# A nanobody against a DNA replication protein from Erysipelotrichaceae

Our starting design is a nanobody of 126 residues, and it sits with its long CDR3 loop stretched across a strand, several helices and a loop of its target, a DNA replication protein from Erysipelotrichaceae.

Here is the target: MMRRDEYDILFHSLKQMRLSGMAEELERQFSDPNTDLMCGDERIIRLIRAEMELRHTKKLNRLVKKSNIRYPQASIDSTIEEPSRKLDAATIYKLAECSWIREKRNLIITGLTGAGKSWCACALGMSAMQKMYTVYYDSTEHLLQKLHACINTRELMEKMEELRNFDVLILDDSGLMNFDFDMCRNLFQLIDLREGRASTIIVSQYPVSEWFELFSSHTYADATLDRIMSTAYRLDFQGESLRRK

And here is the starting binder: EVQLVESGGGLVQAGGSLRLFCAASGFTFSKSDMAWLRQAPGKRREWVADISSGGDTDYADSVKDRFTISRDNAKNTVSLQMNSLKPEDTAIYFCARVFVVPSLTTQTPEVDLIYWGQGTQVTVSS

Backbone model:
Amino acid sequence: MMRRDEYDILFHSLKQMRLSGMAEELERQFSDPNTDLMCGDERIIRLIRAEMELRHTKKLNRLVKKSNIRYPQASIDSTIEEPSRKLDAATIYKLAECSWIREKRNLIITGLTGAGKSWCACALGMSAMQKMYTVYYDSTEHLLQKLHACINTRELMEKMEELRNFDVLILDDSGLMNFDFDMCRNLFQLIDLREGRASTIIVSQYPVSEWFELFSSHTYADATLDRIMSTAYRLDFQGESLRRK
Amino acid sequence: EVQLVESGGGLVQAGGSLRLFCAASGFTFSKSDMAWLRQAPGKRREWVADISSGGDTDYADSVKDRFTISRDNAKNTVSLQMNSLKPEDTAIYFCARVFVVPSLTTQTPEVDLIYWGQGTQVTVSS
């Protein structure tokens, strides 16, 4: 059993060294008489684990704040348990392992139903951030409006570089809008910068052809979709496929 | 100006043959996956066949061994040879630009439709 004066010195020292996770676990151990039943090695291991867990949680919280994620409460388990989605659990757990992110592949999430696709995309985003990947979420419309507001400025280049560097970009379809020529160009530039370097999730309840019709330039539409789709996996919630059956 | 123009449709007797053509312009045809779709009156649009940019083909079970899809990258055309036609093959046939995309929810790739032409009518009489 550590003496009170020894405890006070260690606790203060750990706080000064910015090891507050260790300090809080040391306080718990000092206060719990059951701690005398553990060997010294186990007590030390728990101190280290407590600090590692606190640092992981702090970094995760920063990633989640920067992500702009719509549903930070979304989880893989809640996504699988939702009956209306009819999802294969093995498939979703495979995606949560993030091999597709390391391979720089895209995901296309389609199907009818409100909020279910966005929830799944956010659950995958949260899972990625738990593995310390950087994620950014926005609606396609809102993102394009922000880039358009910066057109012809140095700020556009800076925003493009920031968006390029997120490991996962989630573009959610919150509505339909027509893309003028500048928006078509900006979206193409962003997708081109990310091709082979980072992963993008596209969420849509509309057929790709309706996405195609939003572009004022069908050449930019084809070029943009080619870069997204050529390395994509598809996750279809409602089985609307031209090839099936 | 992306454009797909179908031709070669018409009236044919059951058991006969017909060849459809699709002329494509406005995109990089040689790198594109292409498909034929059809829509019978009162029915949903149905996938018939697709051909990847590399020449790999796939067919709906209802047309397998009777229809052959092919492409000519030098002429930017996709063709559909239809043999042993049946009255149930009567439909408007559409040429489409597609992506053949791996699916995590099915064992076969998905075909994502991007855009299609105006179509050509095929009518098979008994």

All the structures and binding effects we discuss are computed, not measured. Numbering runs sequentially along each chain, without an antibody scheme.

Binder P102 and L104 make backbone hydrogen bonds with R234 in the target's strand. On the helical face, binder R97 forms salt bridges with target D222 and D226, while binder I114 and Y115 lie against target F212. In the target's C-terminal loop, R243 pairs with binder D50 and D58. Each step mutates the best design so far, which we call the template.

## Step 1: D58->Y

We begin in CDR2, where D58, a salt-bridge partner of target R243, becomes tyrosine. Bearing this mutation, the binder is predicted to bind far more strongly, and it becomes the template.

Y58 rests against target R244, and binder T105 gains a hydrogen bond to the backbone of target D236. An aromatic ring beside an arginine may be worth more here than the old charge pair.

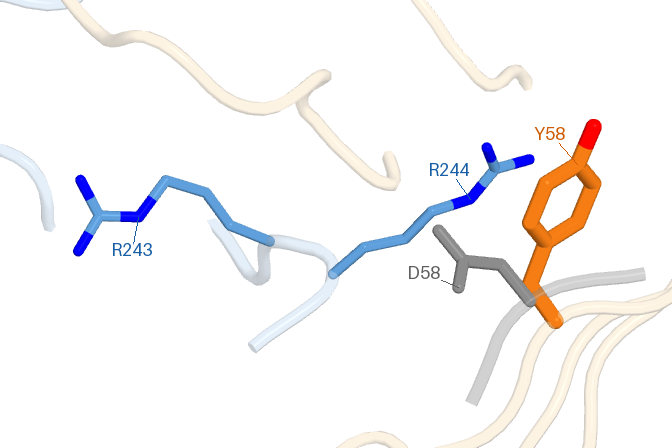
D58->Y beside target R243 and R244, with the old side chain gray, the new one orange and the target's residues blue. Dashes in these pictures mark polar contacts in a single prediction; the text counts only contacts that most of the models share.

## Step 2: P109->E

In CDR3, P109 only grazes target L242, R243 and R244. With glutamate there, the binder ends up with about the same predicted binding, so the template stays.

E109 makes a backbone hydrogen bond and a salt bridge with target R244. Losses elsewhere, including binder T105 against target L235, may cancel the benefit.

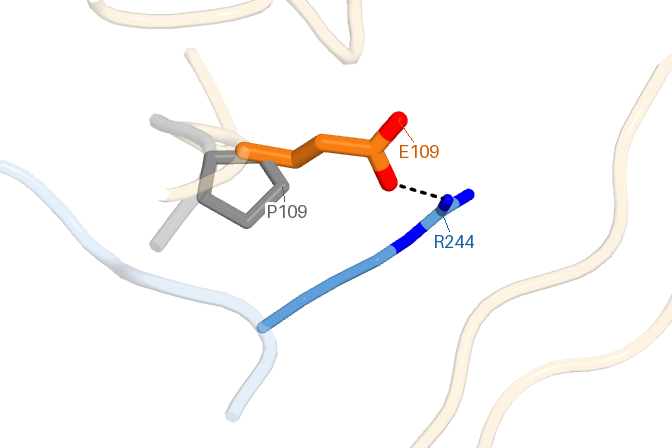
P109->E beside target R244.

## Step 3: P102->A and D112->N

Both positions are in CDR3. P102 touches target Y233 and bonds to the R234 backbone, while D112 touches target V208 and M229 and pairs with the charge of R234. Predicted binding goes down sharply, and we keep the template.

No reliable pose emerges. Losing proline's rigidity or the salt bridge could each be responsible.

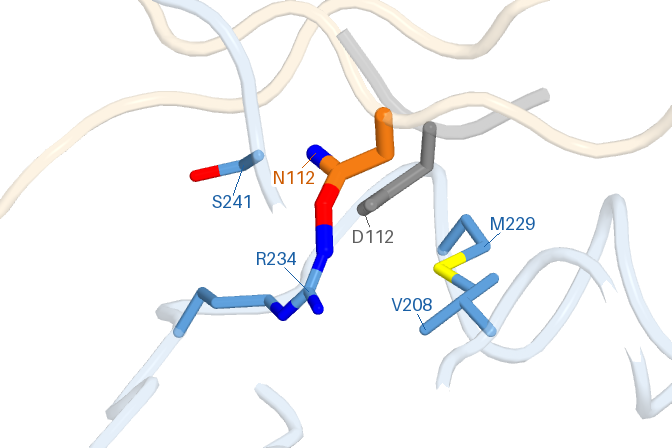
D112->N among target V208, M229, R234 and S241.

## Step 4: F99->Y and V111->I

Still in CDR3, F99 lies on target L225, D226 and M229. V111 touches target L242 and R243, with a backbone hydrogen bond to L242. This variant is predicted to be far looser than the template and is set aside.

Its placement is uncertain. Both mutations add bulk, so crowding is plausible, but we cannot say at which site.

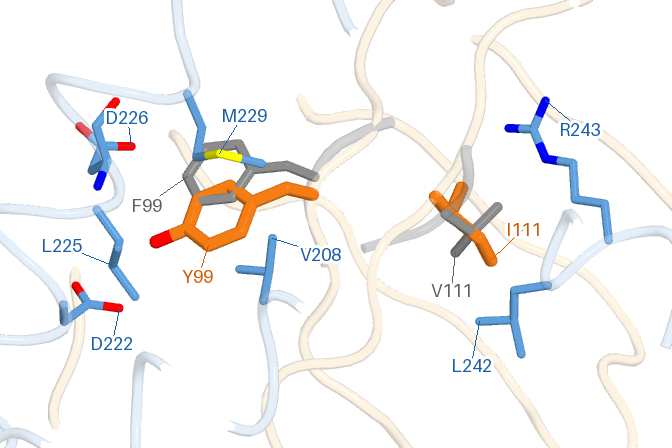
F99->Y and V111->I with target L225, D226, M229, L242 and R243.

## Step 5: L113->Y

L113 in CDR3 leans on target L242. Changing it to tyrosine decreases predicted affinity, so leucine stays.

Y113 still reaches L242, but other contacts shift, and binder T105 loses its hydrogen bond to target D236. The larger ring may nudge the loop out of position.

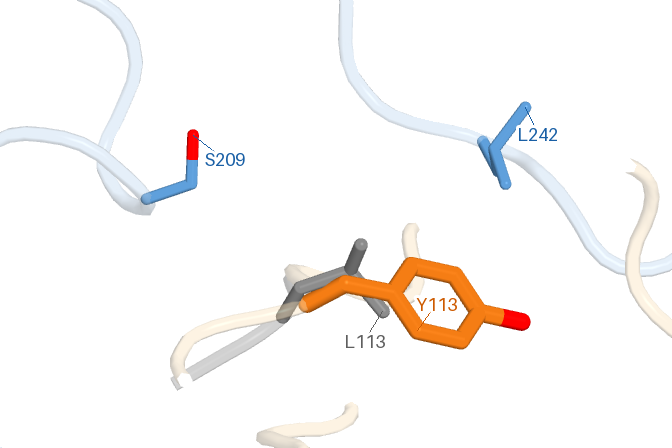
L113->Y near target S209 and L242.

## Step 6: L104->R

CDR3's L104 nestles against target L95, Y233 and L235, its backbone bonded to R234. Bearing arginine, the binder is predicted to bind far less strongly, and the mutation is dropped.

We have no trustworthy pose, but a charged group probably suits this hydrophobic patch poorly.

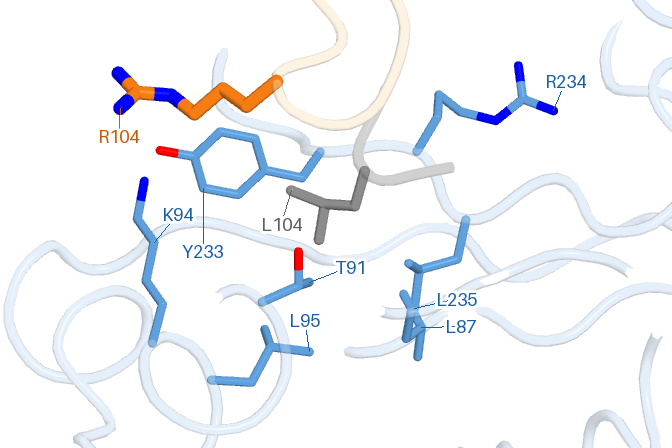
L104->R among target L95, Y233, R234 and L235.

## Step 7: Y115->M

At the end of CDR3, Y115 contacts target F212 and hydrogen-bonds to D222. With methionine, the binder ends up binding far worse in the prediction, so tyrosine remains.

The complex cannot be modelled with confidence. Methionine lacks both the ring and the hydroxyl, and either loss could matter.

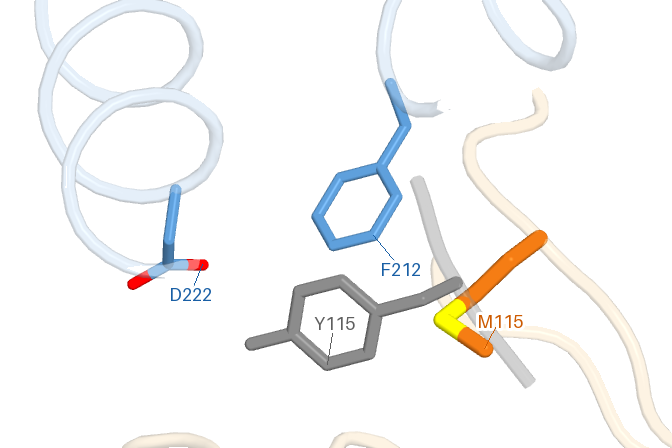
Y115->M beside target F212 and D222.

## Step 8: F99->K and P109->W

We return to F99, on target L225, D226 and M229, and to P109, which skims the target's C-terminal loop. Predicted binding goes up sharply, and both mutations join Y58 in the template.

K99 keeps the contact with target M229, forms a salt bridge with D226 and hydrogen-bonds to S230. W109 lies against target R244 and bonds to its backbone. Lysine seems suited to the acidic helix, and tryptophan to the arginine, but we cannot divide the credit.

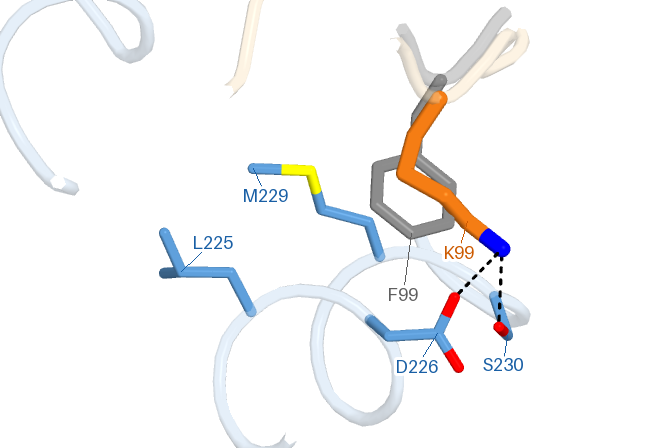
F99->K with target L225, D226, M229 and S230.

## Step 9: K99->R

Now K99, which engages target D226, M229 and S230, becomes arginine. The binder is expected to be far looser than the template, which keeps its lysine.

There is no dependable pose to inspect. Positive charge alone is apparently insufficient, and arginine's broader tip may not fit.

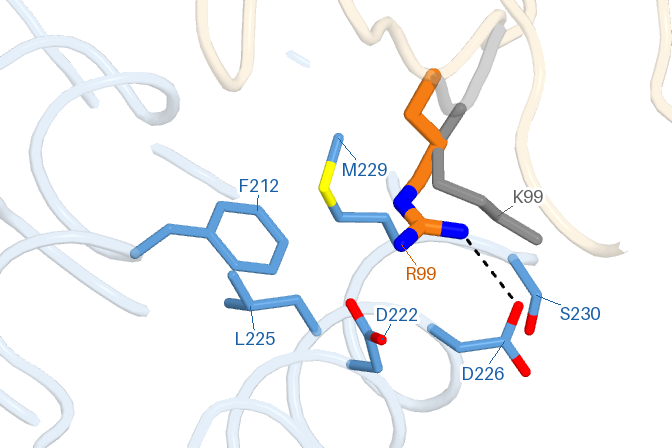
K99->R near target D222, D226, M229 and S230.

## Step 10: S103->T

S103 in CDR3 makes only glancing contact with target R234. The change to threonine greatly decreases predicted affinity and is not kept.

The pose is unresolved, and serine's faint contact does not explain so large a loss.

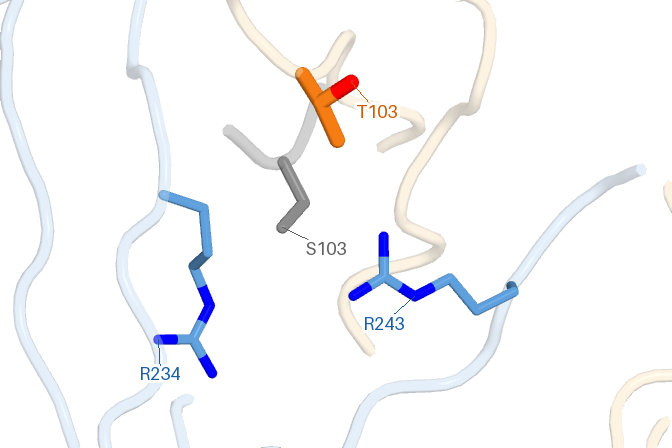
S103->T near target R234 and R243.

## Step 11: V111->L

V111 holds target L242 through packing and a backbone hydrogen bond. Bearing leucine, the binder is predicted to bind far less strongly, so valine stays.

No convincing pose results. Room may be limited here, which would also fit the variant containing isoleucine in step 4.

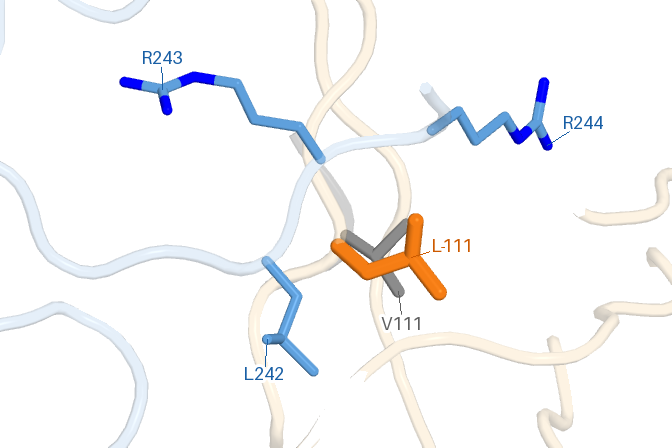
V111->L beside target L242, R243 and R244.

## Step 12: W109->T

W109 lies along target R244 and bonds to its backbone. With threonine, the binder ends up with weaker predicted binding, and we keep tryptophan.

T109 retains the backbone bond but loses the packing. Glutamate also made that bond without a net gain, so the large ring probably supplies the advantage.

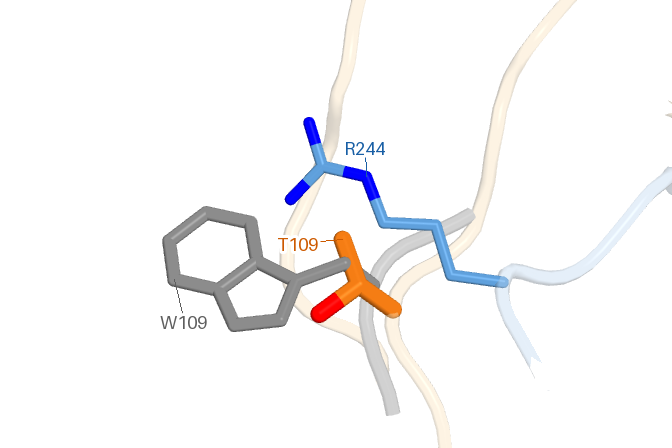
W109->T beside target R244.

## Step 13: E110->T and D112->E

In CDR3, E110 touches target R234 and R243, hydrogen-bonds to S241 and sits near the like charge of D236. Binder D112 touches target V208 and forms a salt bridge with R234. Predicted binding goes down steeply, and neither mutation is kept.

The binder has no clear placement. Both variants that alter D112 fare badly, hinting that its length and charge matter, but each carries another mutation.

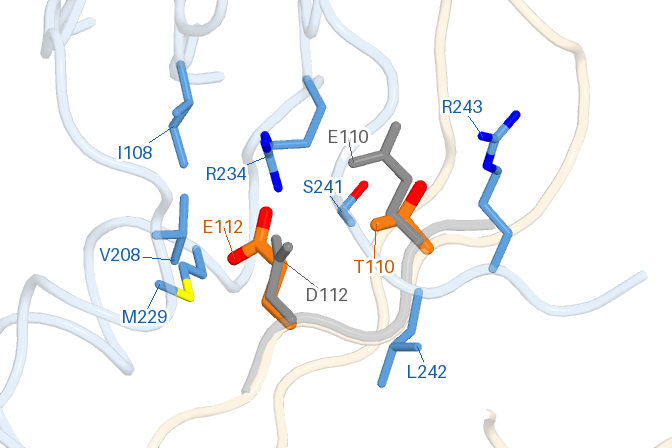
E110->T and D112->E among target V208, M229, R234, S241 and R243.

## Step 14: S103->K

S103, just brushing target R234, now becomes lysine. The prediction is a binder far looser than the template, so serine stays.

Again the pose is uncertain. Repulsion from R234 is possible, but neutral threonine also loses, so a need for a small residue better fits both results.

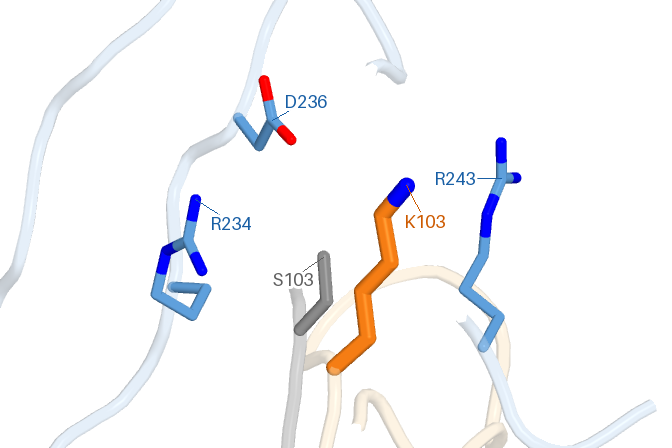
S103->K near target R234, D236 and R243.

## Step 15: E110->V

Here E110 alone changes, from its place against target R234, S241 and R243 and near D236. Valine increases predicted affinity, and this variant becomes the template.

V110 rests on target R234 and S241, and binder Q107 gains a hydrogen bond to target T91. Removing a negative charge near D236 while keeping some packing probably helps. Threonine also removed that charge, but D112->E may have masked any benefit.

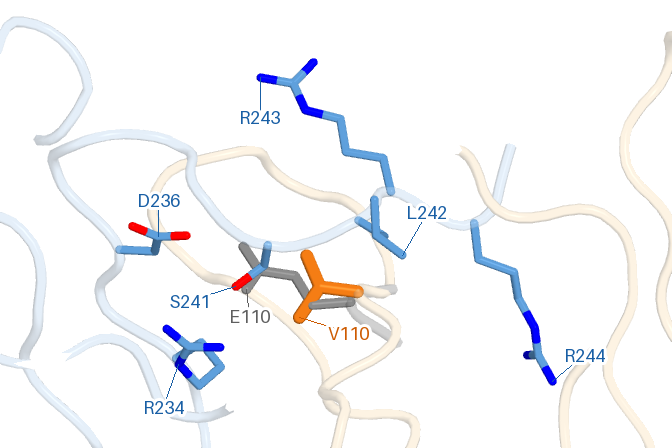
E110->V among target R234, D236, S241 and R243.

## D58->Y, F99->K, P109->W and E110->V together

The best design of the series carries these four mutations. It has a confidently modelled interface and is predicted to bind far better than the start.

Its sequence is: EVQLVESGGGLVQAGGSLRLFCAASGFTFSKSDMAWLRQAPGKRREWVADISSGGDTYYADSVKDRFTISRDNAKNTVSLQMNSLKPEDTAIYFCARVKVVPSLTTQTWVVDLIYWGQGTQVTVSS

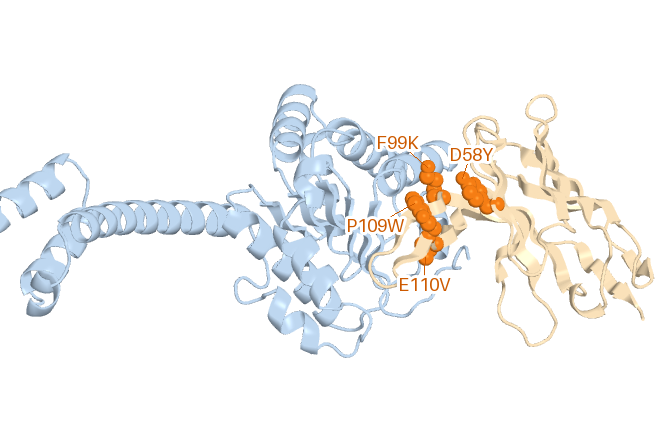
The whole final complex, with the target pale blue, the binder pale orange and the side chains that differ from the start as orange spheres.

So what does this target want? Along its strand, the predictions favor backbone pairing with R234 through binder P102 and L104, with that leucine on the hydrophobic patch and a small serine at 103. Binder D112, the salt-bridge partner of R234, looks worth preserving.

On the helical face, they favor binder R97 and K99 against the target's acidic D222 and D226, and binder Y115 offering a ring to target F212 and a hydroxyl to D222. At the C-terminal loop, they favor aromatic binder residues at 58 and 109 against target R244, and compact, uncharged valines at 110 and 111.

They disfavor arginine at binder positions 99 and 104, methionine at 115, and extra bulk at 103, 111 or 113, even when the mutation looks conservative.